The starting design is a 65-residue minibinder with three helices, set against a bacterial DUF86 domain-containing protein.

Target sequence: MSENRLPDYLDHIQQAATDVRSFVEGMAKDDFLADKRTQQAVIMSLIVIGEAATKVMDGYVEFTQAHADVPWRSMRNMRNRMAHGYFDINLDVVWETVQEWLPALLQQLPAVRQDADDEDRNDNCERGISDDC

Starting binder sequence: QIPPEEFIRRLYRANPLAAMFALLGFSLLGSIEAPGDSEEARRIRERYARETPEMLALIERLKAQ

The two are predicted to dock like this:
């Protein structure tokens, strides 16, 4: 039997988005554009987000349909392109994503994560694994 | 089939965060589609390099509304 990895993938997205916010904390845009170490840390975290989104889409398609306000497809497609190489990524777009839009993802994720827990508990009840029903 | 500007505009209306991730991926397409040194390859890469800031400016205008 496959184990349910949906909560793990959602935790990966949440942690990576949180890490990105921490990495750029206190930076102005010009500081970010001059700081290759921080740029690479942010890019790696975006890859983690996209990889986790890919796993959710591959194994939990009904869940992605129920939470369509999360941009699963765009995150997967971004990661797929980064796998060919990320050196030419537009850092202005990275900065805008991190500063203006990643907080919106972090706002969405607690409810999405809770729904994954409710589905896991419900699935275990139907399979007779848990008495916590 | 649709122009990149119209694609980004439609995507932004549906989900602004999706538009940002799509633009991140768009910024990489020049290197993916045109990896060589031919004049056509350079022209393609220059097009993506020009269009990416234009699409970011579009998103910033949509955000300000």
């Amino acid at each position: 039997m496959s184990e349910n990895r949906l909560p793990d993938y959602l935790d990966h997205i949440q942690q990576a988005a949180t890490d990105v916010r921490s990495f750029v904390e206190g930076m102005a845009k010009d500081d970010f554009l001059a700081d290759k170490r921080t740029q690479q840390a942010v890019i790696m975290s975006l890859i983690v987000i996209g990889e986790a989104a890919t796993k959710v889409m591959d194994g939990y398609v009904e869940f992605t349909q129920a939470h369509a306000d999360v941009p699963w497809r765009s995150m997967r497609n971004m990661r797929n392109r980064m796998a060919h190489g990320y050196f030419d990524i537009n850092l202005d777009v990275v900065w805008e994503t991190v500063q203006e839009w990643l907080p919106a993802l972090l706002q969405q994720l607690p409810a999405v994560r809770q729904d994954a827990d409710d589905e896991d508990r419900n699935d275990n009840c139907e399979r007779g694994i848990s008495d916590d029903c | 089939q649709i122009p990149p500007e119209e694609f980004i505009r439609r995507l932004y209306r549906a989900n602004p965060l999706a538009a940002m991730f799509a633009l991140l991926g768009f910024s990489l397409l020049g290197s993916i589609e045109a990896p060589g040194d031919s004049e056509e390859a350079r022209r393609i890469r220059e097009r993506y390099a020009r269009e990416t800031p234009e699409m970011l400016a579009l998103i910033e205008r949509l955000k300000a509304q």

The binder's second helix makes most of the contacts, running from target P71 and W101, across M78 and V93, to R81 and H84. Its first helix touches target W101, and its third lies along the stretch from target N90 to W101. All structures and effects described here are predictions, and none rests on a binding measurement. Each round mutates the running best, which at first is the starting design.

Problem 1. What is the effect of M20L, in the binder's second helix?

Solution. The predicted effect is negative, so methionine stays. Both side chains rest against target E96, T97 and W101, and the contacts alone do not explain the difference. Branched leucine may fit this spot less well than flexible methionine.

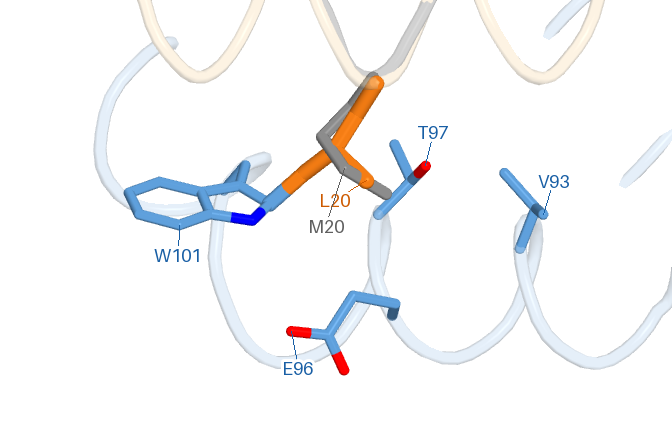
M20L is shown with the old side chain in gray, the new one in orange, and target V93, E96, T97 and W101 in blue. Only one of the repeated predictions is pictured each time, with dashes for its possible hydrogen bonds; the description keeps to bonds found in a majority of the models.

Problem 2. How does M20Q fare at the same position?

Solution. Its predicted effect is strongly negative, and it is not kept. Methionine's nonpolar tip, beside target E96, T97 and W101, becomes a polar amide, and the binder can no longer be placed reliably. In this sequence, the amide may not recover the cost of shedding water.

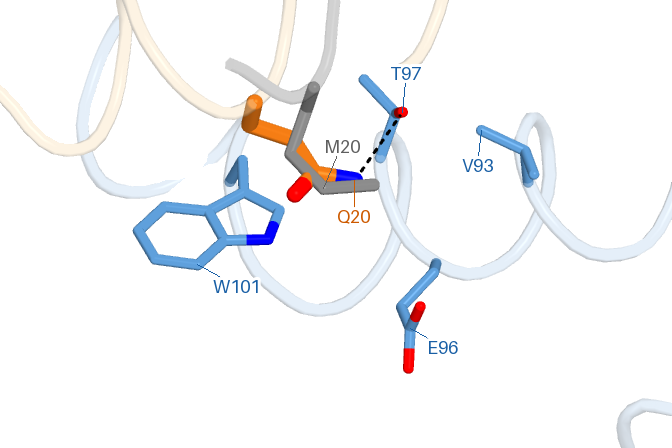
M20Q is shown beside target V93, E96, T97 and W101.

Problem 3. What follows from G25D, in the second helix?

Solution. A large negative effect is predicted, so glycine remains. Glycine only grazes target M78 and R81, whereas aspartate meets N77 and forms a salt bridge with R81. Meanwhile, binder S27 loses its hydrogen bond and packing with target N90. The added side chain may nudge the helix out of position.

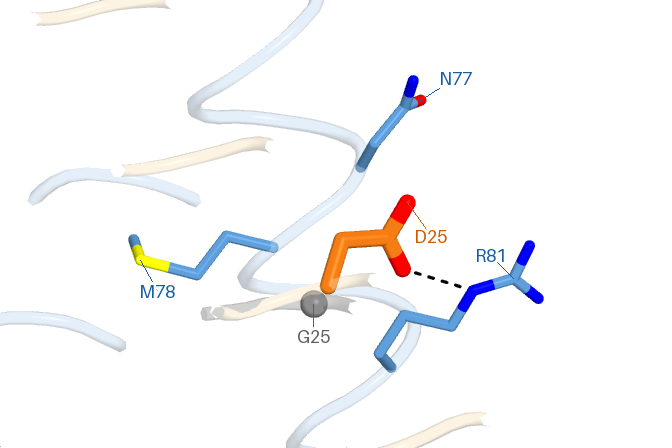
G25D is shown with target N77, M78 and R81.

Problem 4. This round combines Y12F in the first helix with A18M and M20Y in the second. What happens?

Solution. The predicted effect is strongly negative, and all three are dropped. Originally, binder Y12 and M20 both touch target W101, and the backbone of binder A18 hydrogen-bonds to target S74. The variant has no dependable placement. Crowding by the two larger side chains is plausible, but no single mutation can be blamed.

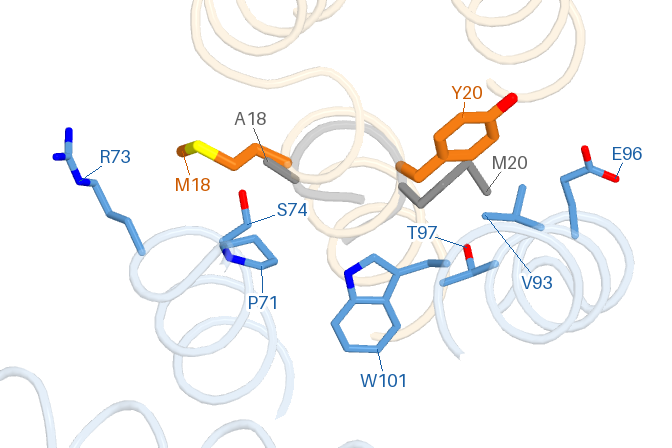
M20Y and A18M are shown among target P71, S74, E96, T97 and W101.

Problem 5. What does R9E, a charge reversal in the first helix, do?

Solution. It has a positive predicted effect and joins the running best. Neither arginine nor glutamate keeps a steady contact with the target, so the interface offers no direct explanation. A change in the binder's own charge balance is one possibility.

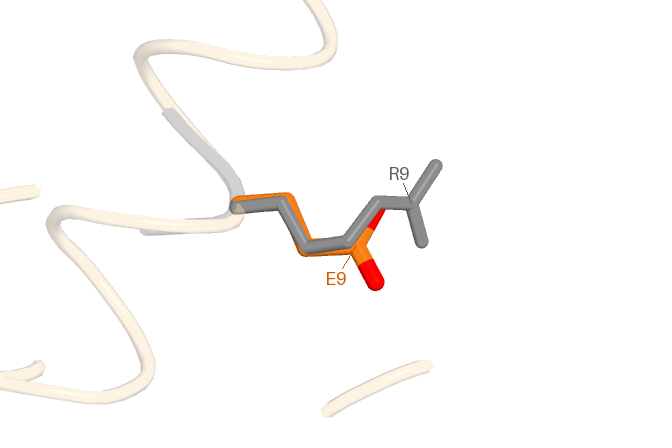
R9E is shown with no target residue near enough to draw.

Problem 6. How does the design respond to L24H, in the second helix?

Solution. The effect is predicted to be strongly negative, and leucine is retained. It nestles among target M78, I89, V93, V94 and T97, while the histidine variant yields no trustworthy arrangement of the complex. A polar ring probably suits this largely hydrophobic patch poorly.

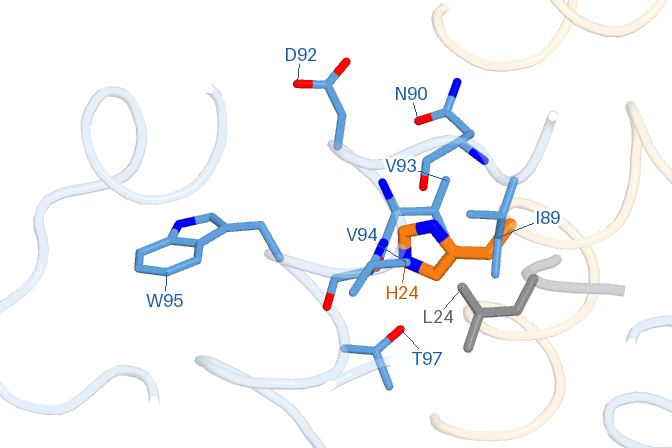
L24H, overlaid on the earlier design's pose, is shown near target I89, V93, V94 and T97.

Problem 7. What comes of I32A, toward the end of the second helix?

Solution. Here the predicted effect is negative, so isoleucine stays. Isoleucine reaches both target R81 and H84, but alanine reaches only H84. The lost packing against the long arginine side chain is the likely cost.

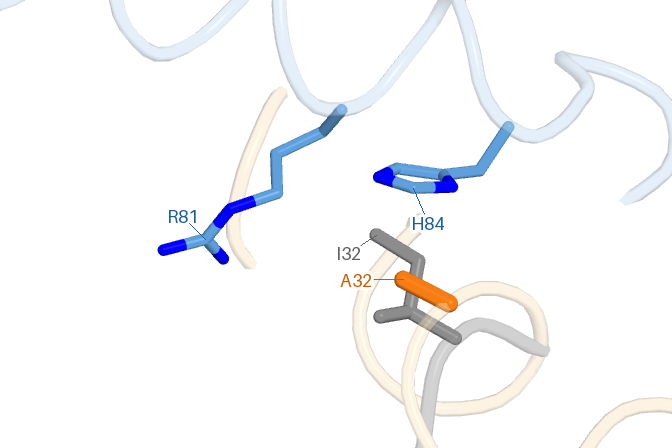
I32A is shown next to target R81 and H84.

Problem 8. Y12L, L17F and E60I alter one position in each helix. What is their joint effect?

Solution. Together they have a strongly negative predicted effect and are discarded. In the running best, binder Y12 touches target W101, binder L17 fits among target P71, W101 and L105, and binder E60 lies near target E96. The variant's position is too uncertain to assign contacts. Phenylalanine may be too bulky at 17, though this round does not isolate it.

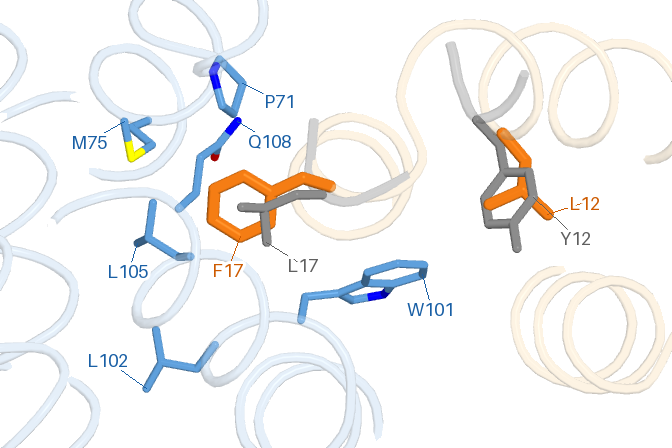
L17F and Y12L are shown with target P71, M75, W101 and L105.

Problem 9. What happens with P16F, L17S and G25Y, all in the second helix?

Solution. The prediction is a large negative effect, and none is kept. Binder P16 and L17 originally lean on target W101, and binder G25 just brushes target R81. After mutation, no reliable binding geometry emerges. Serine removes hydrophobic surface while the two rings add bulk, and either change could contribute.

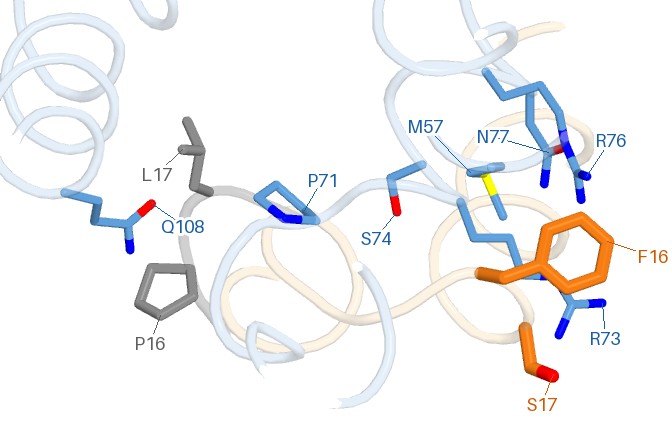
L17S and P16F, overlaid on the earlier design's pose, are shown near target P71, R73, S74 and Q108.

Problem 10. How does K63R, in the third helix, compare with the running best?

Solution. The predicted effect is about neutral, so lysine stays. Lysine forms salt bridges with target E96 and E100 and touches W101. Arginine keeps the E100 bridge and the W101 contact but gives up E96. Elsewhere, binder S31 and E60 gain packing against target D88 and E96, respectively. These changes appear to balance out.

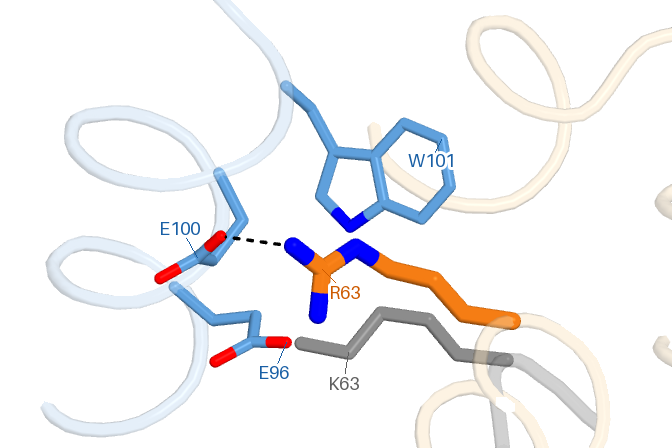
K63R is shown beside target E96, E100 and W101.

Problem 11. What is the result of E60R, also in the third helix?

Solution. A positive effect is predicted, and E60R is carried forward with R9E. Glutamate places a negative charge near target E96, whereas arginine lies against that residue and forms a salt bridge. Turning repulsion into attraction seems to outweigh two costs: the arginine is near target K29, and binder K63 loses its own bridge to E96.

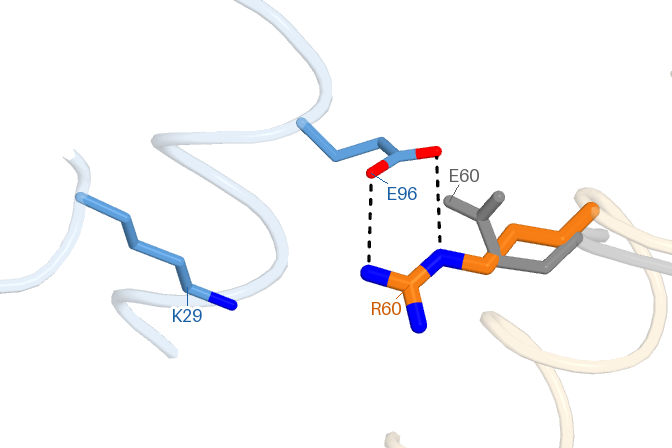
E60R is shown with target K29 and E96.

Problem 12. What do A14R, M20Q and P53E, one in each helix, do together?

Solution. Their predicted effect is positive, and all three enter the running best. Binder position 14 has no lasting target contact before or after. Binder Q20 gives up methionine's contact with target E96 but still touches T97 and W101, now hydrogen-bonding to both. Binder E53 hydrogen-bonds to target N90, which proline hardly reaches, although it also approaches the like-charged D92. Binder F21 gains contact with target T97, while binder S27 and L28 let go of target N90 and Y86, respectively.

M20Q alone is strongly negative in round 2, so its effect seems to depend on the surrounding sequence, which now also includes R9E and E60R. No one mutation can take the credit.

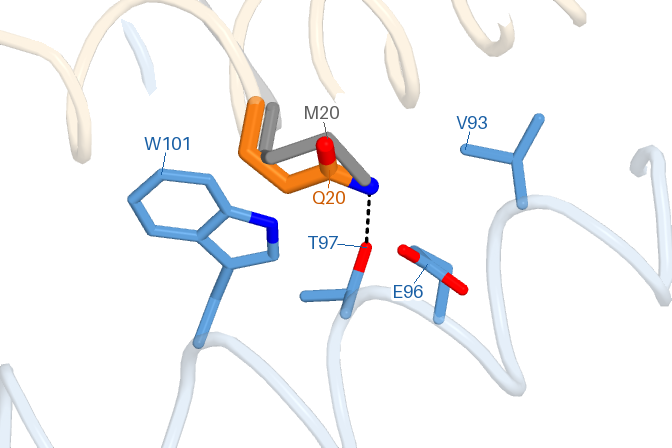
M20Q is shown amid target V93, E96, T97 and W101.

Problem 13. What does F21M, in the second helix, bring?

Solution. The predicted effect is large and negative, so phenylalanine remains. Its ring spans target P71, S74, M75, M78 and T97. Methionine loses P71 and M78, and binder N15 loses a hydrogen bond to the backbone of target A68. The broad, rigid ring probably fills this site in a way a slender chain cannot.

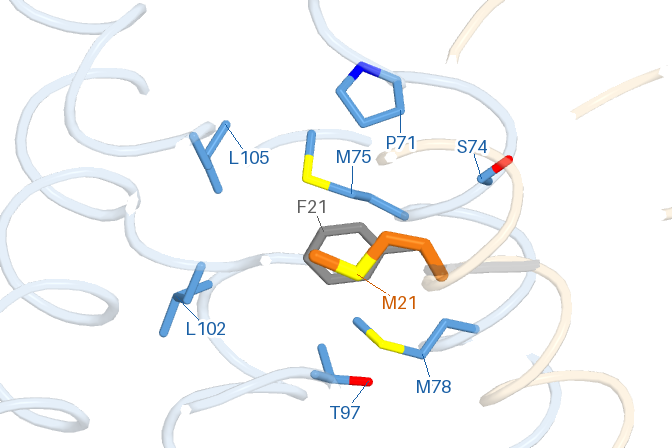
F21M is shown among target P71, S74, M75, M78 and T97.

Problem 14. How does S31A, in the same helix, turn out?

Solution. Its predicted effect is essentially neutral, and serine is kept. Alanine cannot make serine's hydrogen bond to target D88 but still touches that residue, and binder L24 gains contact with target M82. The hydrogen bond may be worth little, or its loss may be offset.

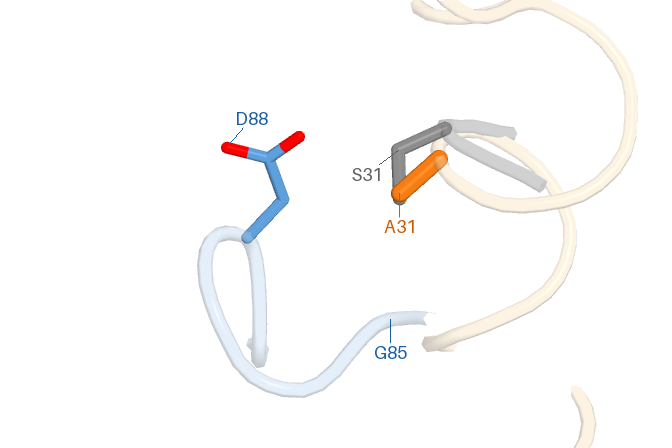
S31A is shown near target G85 and D88.

Problem 15. What is the effect of G25E, in the second helix?

Solution. The predicted effect is strongly negative, leaving glycine in place. Where glycine skims target M78 and R81, glutamate presses against N77 and R81 and forms a salt bridge with the latter. Binder L24 also gains target M82, so the contacts do not explain the result. Taken with G25D, it suggests that this position tolerates added bulk or negative charge poorly.

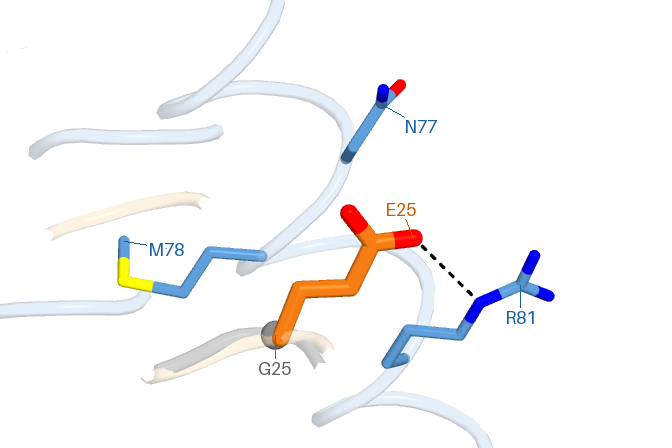
G25E is shown beside target N77, M78 and R81.

Problem 16. How does Q20F, in the second helix, fare?

Solution. A strongly negative effect is predicted, and glutamine stays. Phenylalanine touches target E96 and T97 but loses glutamine's hydrogen bonds and its contact with W101. Binder N15, F21 and I59 also part from target A68, T97 and W101, respectively, although binder L28 regains target Y86 and binder K63 its bridge to target E96. Such scattered changes suggest that the ring shifts how the binder sits.

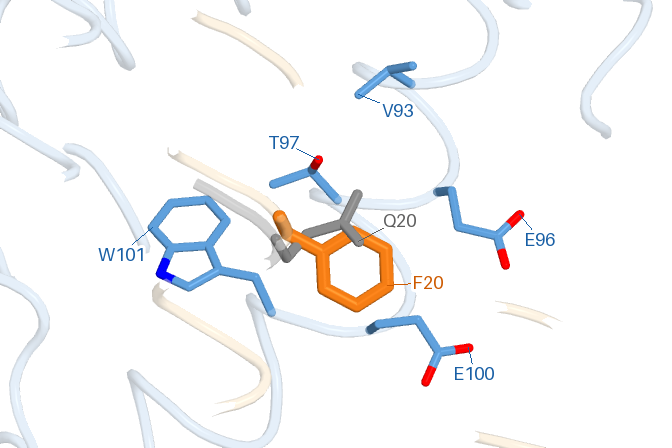
Q20F is shown with target V93, E96, T97, E100 and W101.

The best design overall comes from round 12 and carries R9E, A14R, M20Q, P53E and E60R. Relative to the start, their combined predicted effect is strongly positive, and the interface is modelled with confidence.

Final binder sequence: QIPPEEFIERLYRRNPLAAQFALLGFSLLGSIEAPGDSEEARRIRERYARETEEMLALIRRLKAQ

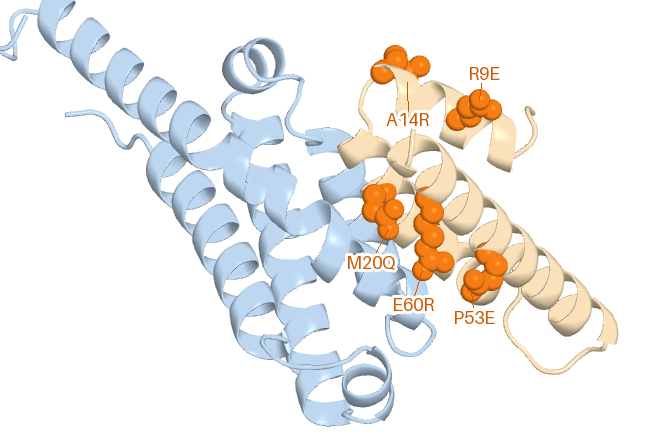
The whole final complex is shown with the target in pale blue, the binder in pale orange and the side chains that differ from the start as orange spheres.

For this target, the predictions favor a largely hydrophobic second helix at the center of the interface. They prefer an aromatic ring at binder position 21 against target P71, M75 and M78, leucine at 24 in the patch around target I89 and V93, and a side chain at 32 long enough to reach target R81. Binder Y12, P16 and L17 gather around target W101, although they are mutated only in combinations, so their separate importance is unknown. Position 20 does best with an unbranched, flexible chain: methionine in the starting sequence, or hydrogen-bonding glutamine alongside the other retained mutations.

Along the third helix, the predictions favor positive side chains at binder positions 60 and 63, facing target E96 and E100. Lysine and arginine serve about equally at 63, as do serine and alanine at 31 in the second helix. The predictions argue against aromatic rings at 20, methionine at 21, histidine at 24 and shortening I32. They also favor keeping glycine at 25, where acidic replacements fare poorly even when they form a salt bridge with target R81.